Side-chain substitutions in a minibinder for flavin reductase

A histidine flanked by alanines sits on a strand of the target, flavin reductase, at a site that also takes in a helix and nearby loops.

Target sequence: MRLSLERDTLPAVDPKALRNAFGHFPTGVCIVAATLPNGERIGVTVNSFTSVSLDPPLLLVCLARSLRSHDALVTSGGFAITVLHGEQAPVSTRFASSGADKWLDMEASEGAAGGLILNPHLAWFDCAAHAALPGGDHTILLGRVLRHGTVEQAAPLLYYRGGYAALAAGRTA

The starting 83-residue binder: MDFDFKGFLLEIVNEKDEKKKEKILKKYEKEFEKIAKKGISAEEVQELQNKGNQEEIPMSLEDYKYQARMARFMGGIYLKLKQ

Computed backbone of the complex, before any changes:
């Protein structure tokens, strides 16, 4: 039985306003990539990267369920995360699109679990798939980090309020 | 779902001969194919793949490669059947 009740309800959230508000949190930019069992390469730009745990070594990314590659990435069993350096805005734009030529002339190395690590990069994480969890219109994809690498001499590509950004001049920890 | 991913991993980590590991992989691949033929969703594939993620059995990088090969096989079969 369902009773019809008058209740205080939250106003509907405006998705554009919420996306804009989320954009006030600056991020790096990553490519999530893997080779499918049939040899096809897939990859997508995300800024939804988060470190999760050191022991066990876990990270996550969030993948929109509307992505054409969503099911393939989520069921791939393994993937790599490539963190982009400051001169790689064109790479970010390329992998944010659904163009058939996104892999043309793209240098990549294979990871242990079918992930694809793009070259050059700022950092990379070679992952086995750990879990896939529902996150509304996204899937939360956790990875177990099997191997990783960094490049010390490069600055990051940043994303802020819907646009690419750069670090200000030379800061140290 | 009836797929014993942990059993697969136990057989792999307890086997030192690479040819025998390949036979183990092929045996479990065939078992998964039987399950998938009955119909399988992306969510069910993910649930079965997640059962391979465990902390009880110490695993080397080579063992993780076999875990990944099994999980990737599952994803590949699902994508093939979806077409």
């Amino acid at each position: 039985m369902r009773l019809s009740l008058e209740r205080d309800t939250l106003p509907a959230v405006d998705p554009k306003a919420l996306r804009n508000a989320f954009g006030h949190f600056p991020t790096g930019v990553c490519i999530v990539a893997a080779t499918l069992p049939n040899g096809e390469r897939i990859g997508v730009t995300v800024n939804s990267f988060t470190s999760v745990s050191l022991d066990p070594p876990l990270l996550l990314v969030c993948l929109a369920r509307s992505l054409r590659s969503h099911d393939a990435l989520v069921t791939s069993g393994g993937f790599a995360i490539t963190v982009l350096h400051g001169e790689q805005a064109p790479v970010s734009t390329r992998f944010a699109s659904s163009g058939a030529d996104k892999w043309l002339d793209m240098e990549a190395s294979e990871g242990a679990a079918g992930g694809l690590i793009l070259n050059p990069h700022l950092a990379w994480f070679d992952c086995a798939a750990h879990a896939a969890l529902p996150g509304g219109d996204h899937t939360i994809l956790l990875g177990r980090v099997l191997r990783h690498g960094t490049v010390e001499q490069a600055a990051p590509l940043l994303y802020y309020r819907g646009g690419y950004a750069a670090l200000a001049a030379g800061r140290t920890a | 779902m009836d797929f014993d991913f942990k059993g697969f991993l136990l057989e792999i980590v307890n086997e030192k001969d690479e040819k025998k590991k390949e036979k183990i992989l092929k045996k479990y691949e065939k078992e998964f194919e039987k399950i998938a033929k009955k119909g399988i969703s992306a969510e069910e594939v993910q649930e079965l793949q997640n059962k391979g993620n465990q902390e009880e059995i110490p695993m080397s990088l080579e063992d993780y490669k076999y875990q990944a090969r099994m999980a990737r096989f599952m994803g590949g079969i699902y994508l093939k059947l979806k077409q």

All structures and outcomes here are computed predictions, and none has been measured. The binder meets the site mainly through its third and fourth helices. Each round makes one substitution in the working design, the best binder so far.

Should p.Tyr78Arg be a worry for binding? Yes, binding is predicted to worsen. On binder helix 4, Tyr78 hydrogen-bonds to target Asp71. Arginine might seem a natural partner for that acid, but it finds no lasting contact, so tyrosine stays.

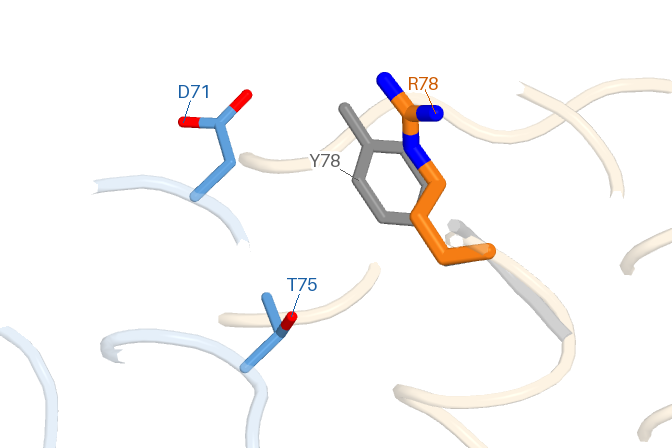
The p.Tyr78Arg site, with the old side chain in gray, the new one in orange, and target Asp71 and Thr75 in blue. Dashes in these pictures mark polar contacts in a single prediction; the text follows the consensus of the predictions, so the two can differ.

Does p.Ala71Met give a stronger binder, a weaker one, or no change? A stronger one, by prediction. The helix 4 alanine only grazes target Thr75 and Gly77, whereas methionine rests against Gly77, probably filling space beside a residue with no side chain. Binder Asn50 also gains a hydrogen bond to the backbone of target Ala132, although binder Glu55 and Lys82 lose their salt bridges. Met71 joins the working design.

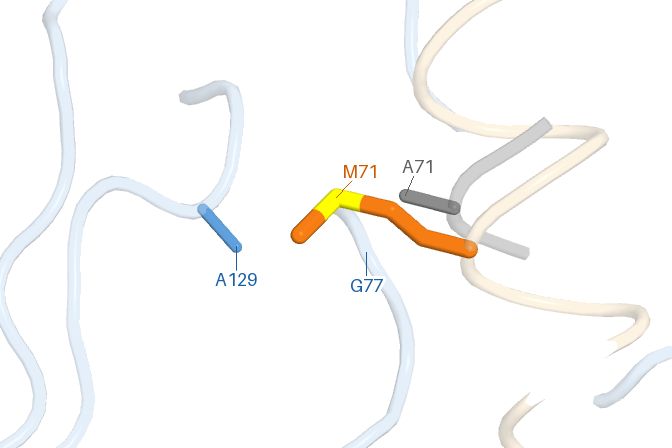
The p.Ala71Met site with target Gly77 and Ala129.

How is binding affected by p.Met71Arg? Negatively, in the prediction. Arginine still lies against target Gly77 and adds a hydrogen bond to the backbone of target Ala129, but binder Asn53 loses its own bond there. The position seems to suit a side chain that is both long and nonpolar, and methionine is kept.

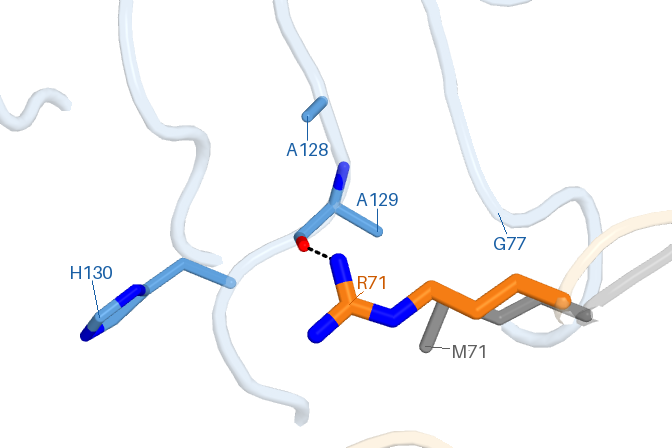
The p.Met71Arg site with target Gly77, Ala128, Ala129 and His130.

How would binding shift with p.Leu61Glu? It would be expected to weaken. This helix 4 leucine nestles against target Ala112, Leu146 and Arg147, while glutamate holds no steady contact, perhaps because its charge suits the partly nonpolar patch poorly. Nearby, binder Tyr64 loses its hydrogen bond to target Arg144 and some packing. Leucine remains.

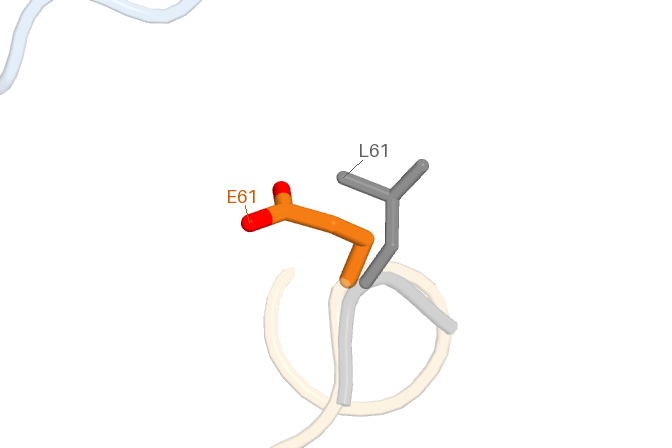
The p.Leu61Glu site, with the old binder laid onto the new pose and no target residue near enough to draw.

True or false: with p.Arg72Tyr, the binder binds less well than the working design? True, it is predicted to bind far less well. From helix 4, Arg72 touches target Pro37 and Ser76 and hydrogen-bonds to the target backbone at Ser76 and Ala113. With tyrosine, the binder cannot be placed reliably, plausibly because a rigid ring cannot copy arginine's reach and multiple hydrogen-bond donors. Arginine stays.

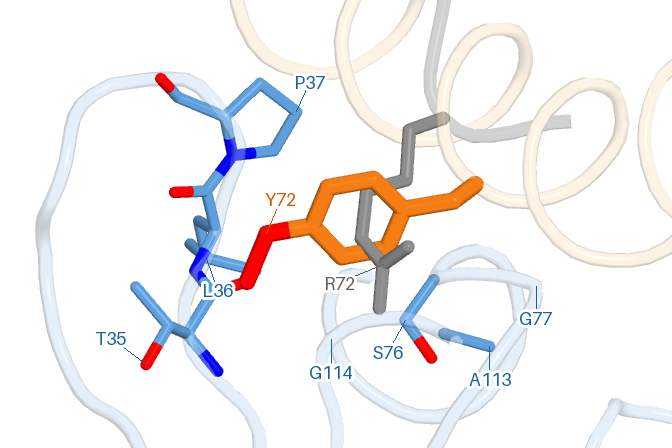
The p.Arg72Tyr site with target residues including Pro37, Ser76 and Ala113.

How does p.Met59Phe change affinity? It lowers the predicted affinity and is dropped. Neither residue at this binder loop position keeps in touch with the target. Binder Gln49 stops packing against target Thr75, but the contacts offer no clear explanation.

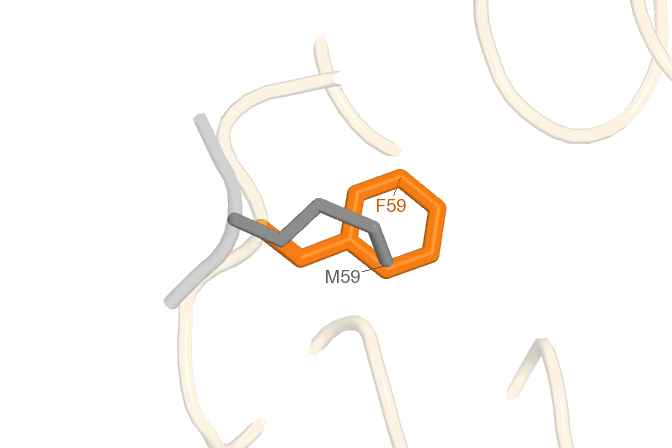
The p.Met59Phe site, with no target residue near enough to draw.

Should p.Ala68Val be a worry for binding? No, binding is predicted to improve. Both helix 4 residues lean on target Ala113, and the larger valine may fit more snugly. On helix 3, binder Glu43 gains a salt bridge to target Arg65, and binder Ala42 and Val45 gain packing, while binder Leu61, Tyr64 and Lys65 give up contacts. Val68 is carried forward.

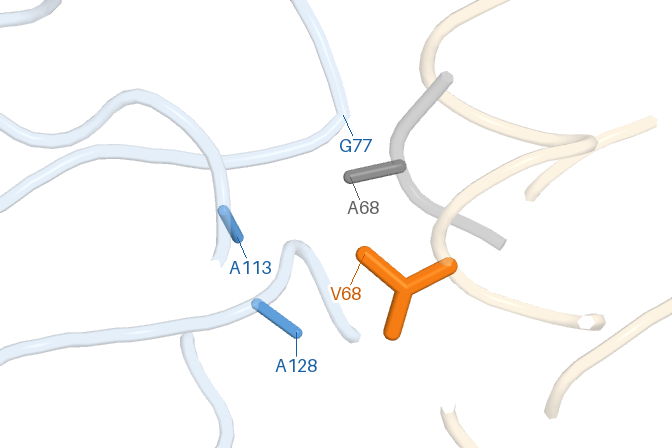
The p.Ala68Val site with target Gly77, Ala113 and Ala128.

Where does p.Asn53Asp belong: stronger, weaker, or unchanged? Much weaker, as modelled. From a binder loop, Asn53 hydrogen-bonds to the backbone of target Ala129 and His130. Aspartate still touches and hydrogen-bonds to His130 but loses the backbone bonds, probably because it lacks the amide that can donate to carbonyls. Asparagine is retained.

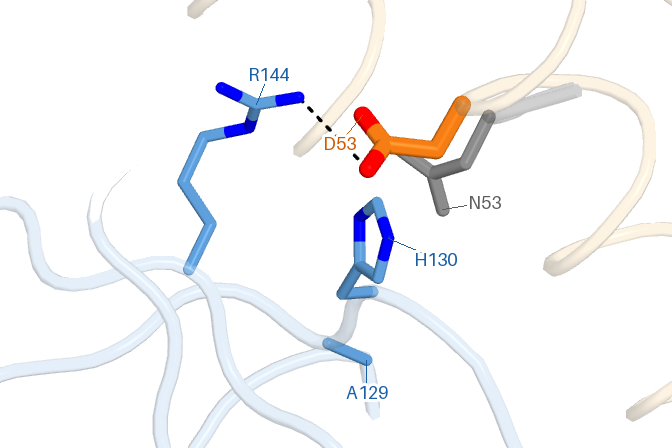
The p.Asn53Asp site with target Ala129, His130 and Arg144.

How is binding affected by p.Glu55Leu? Hardly at all, by prediction. This binder loop glutamate pairs with target Arg144 in the starting design but now has no steady partner, and leucine finds none either. The working design stands.

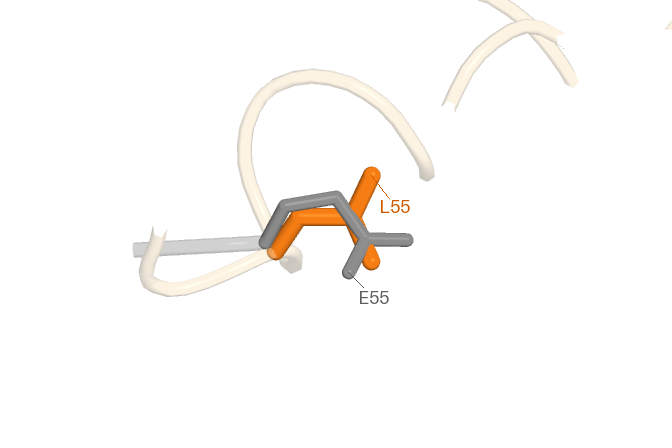
The p.Glu55Leu site, with no target residue near enough to draw.

How would binding shift if the binder took on p.Gln46Phe? It would be expected to weaken sharply. Like glutamine, phenylalanine meets target Val74 and Ala132, but its helix 3 neighbours Ala42, Glu43 and Val45 lose their hold on target Asp71, Arg65 and Thr75. The bulky ring may push that end of the helix away, despite new packing by binder Asn53 and Gln54. Glutamine stays.

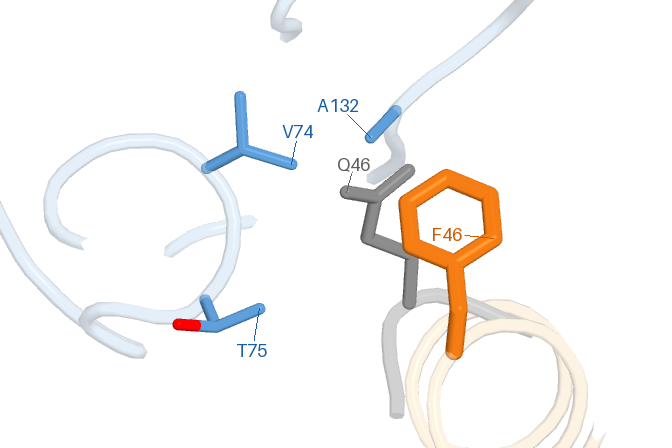
The p.Gln46Phe site with target Val74, Thr75 and Ala132.

True or false: with p.Gly75His, the binder binds less well than the working design? True, predicted binding is far poorer. The helix 4 glycine just brushes target Pro37 and Thr75, and histidine leaves no trustworthy arrangement of the complex. There may be no room for a ring, and glycine is kept.

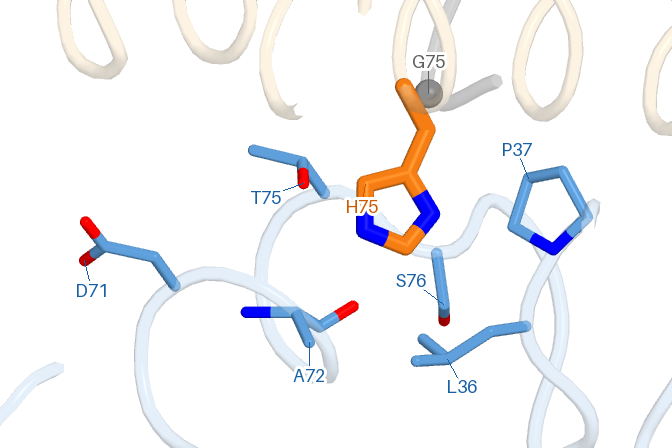
The p.Gly75His site with target residues including Leu36, Pro37 and Thr75.

How does p.Arg72Trp change affinity? It greatly lowers the predicted affinity and is discarded. Binder Arg72 now hydrogen-bonds to the target backbone at Thr35, Ser76 and Ala113. Tryptophan, like tyrosine, leaves the binder's placement uncertain, suggesting that aromatic bulk cannot replace this network.

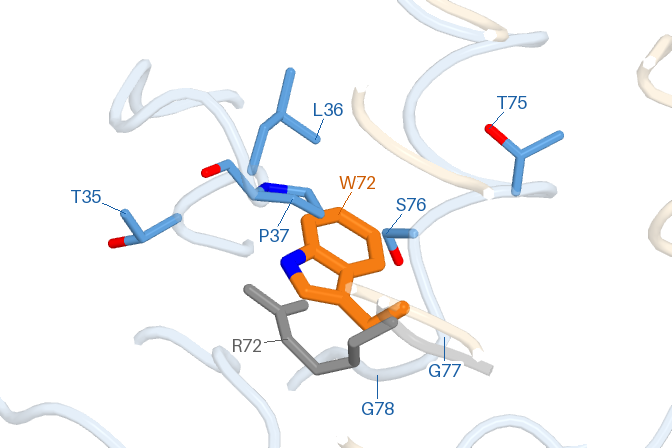
The p.Arg72Trp variant laid onto the earlier design's pose, with target residues including Thr35, Pro37 and Ser76.

Should p.Tyr64Gln be a worry for binding? Yes, binding is predicted to decline. The helix 4 tyrosine lies against target Ala128 and Arg144, while glutamine only skims Arg144. The ring's broad face probably supplies packing that a slimmer side chain cannot. Tyrosine remains.

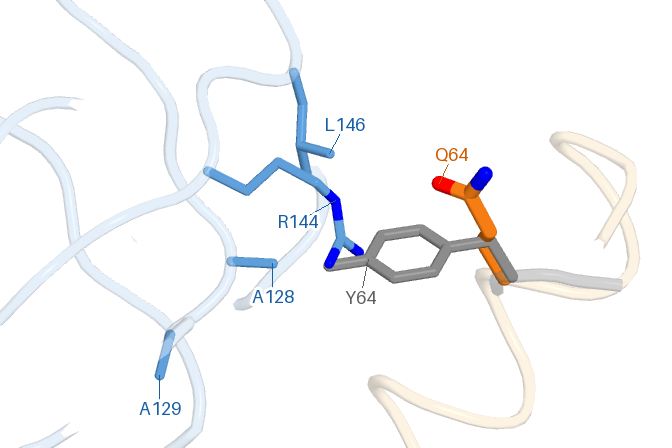
The p.Tyr64Gln site with target Ala128, Ala129, Arg144 and Leu146.

Does p.Gln67Arg count as stronger, weaker, or unchanged? Stronger, as modelled. The helix 4 glutamine has no lasting contact, but the longer arginine hydrogen-bonds to the backbone of target Ala129 and His130. Binder Asn53 gives up those backbone bonds for another bond to His130, and binder Met71 settles against Ala129. The strand's backbone thus keeps a partner, which may explain the contrast with p.Asn53Asp. Arg67 enters the working design.

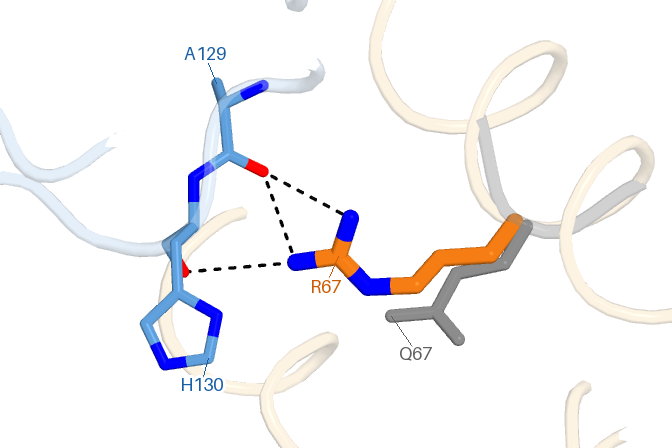
The p.Gln67Arg site with target Ala129 and His130.

How is binding affected by p.Leu61Ile? Predicted binding stays about the same. Binder Leu61 no longer engages the target steadily, and the similarly nonpolar isoleucine does not either. Leucine is left in place.

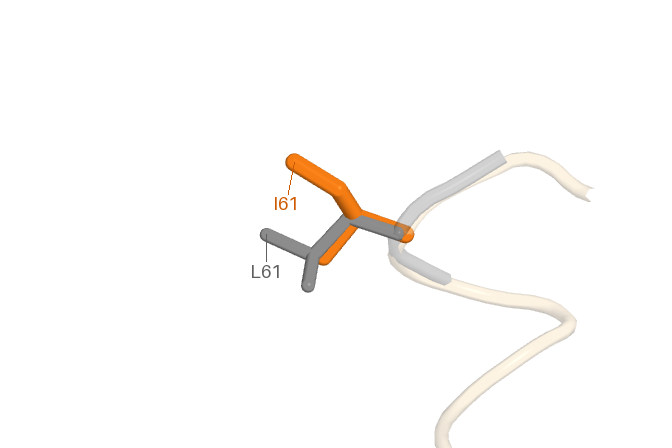
The p.Leu61Ile site, with no target residue near enough to draw.

How would binding shift with p.Val68Gly? It would be expected to weaken. Glycine gives up valine's contact with target Ala113 and scarcely reaches target Ser76. The binder shifts, gaining packing at its Asn53 and Leu61 but losing some at its Ala42, Val45 and Gln46. Valine, which seems to help seat both helices, is kept.

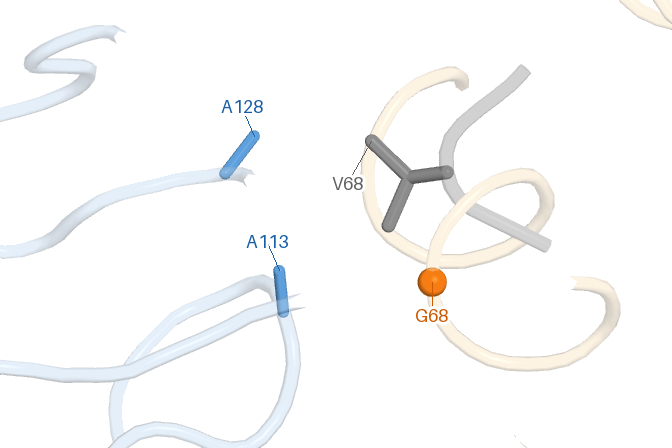
The p.Val68Gly site with target Ala113 and Ala128.

The best design overall carries p.Gln67Arg/p.Ala68Val/p.Ala71Met. It is predicted to bind far better than the start, with a confidently modelled interface.

Its sequence: MDFDFKGFLLEIVNEKDEKKKEKILKKYEKEFEKIAKKGISAEEVQELQNKGNQEEIPMSLEDYKYRVRMMRFMGGIYLKLKQ

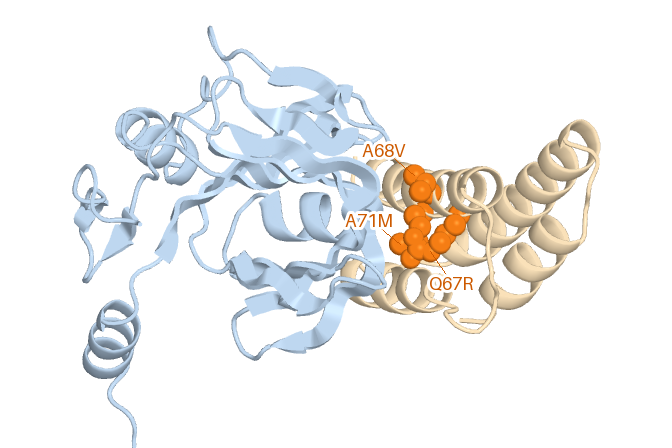
The whole final complex, with the target pale blue, the binder pale orange, and side chains that differ from the start as orange spheres.

For this target, the predictions favor a binder that offers hydrogen-bond donors to exposed backbone: Arg72 for target Thr35, Ser76 and Ala113, and Arg67 for target Ala129 and His130, with the binder's neutral Asn53 alongside. They favor nonpolar packing from binder Val68 and Met71, and tyrosines at binder positions 64 and 78, facing target Arg144 and Asp71 respectively. On helix 3 they favor keeping Gln46 against target Val74 and Ala132, amid the contacts made by binder Glu43, Gln49 and Asn50.

The predictions argue against rings at binder positions 46, 59, 72 and 75, acids at 53 and 61, and smaller side chains at 64 and 68. Arginine depends on placement: it is favored at 67 and 72 but disfavored at 71 and 78.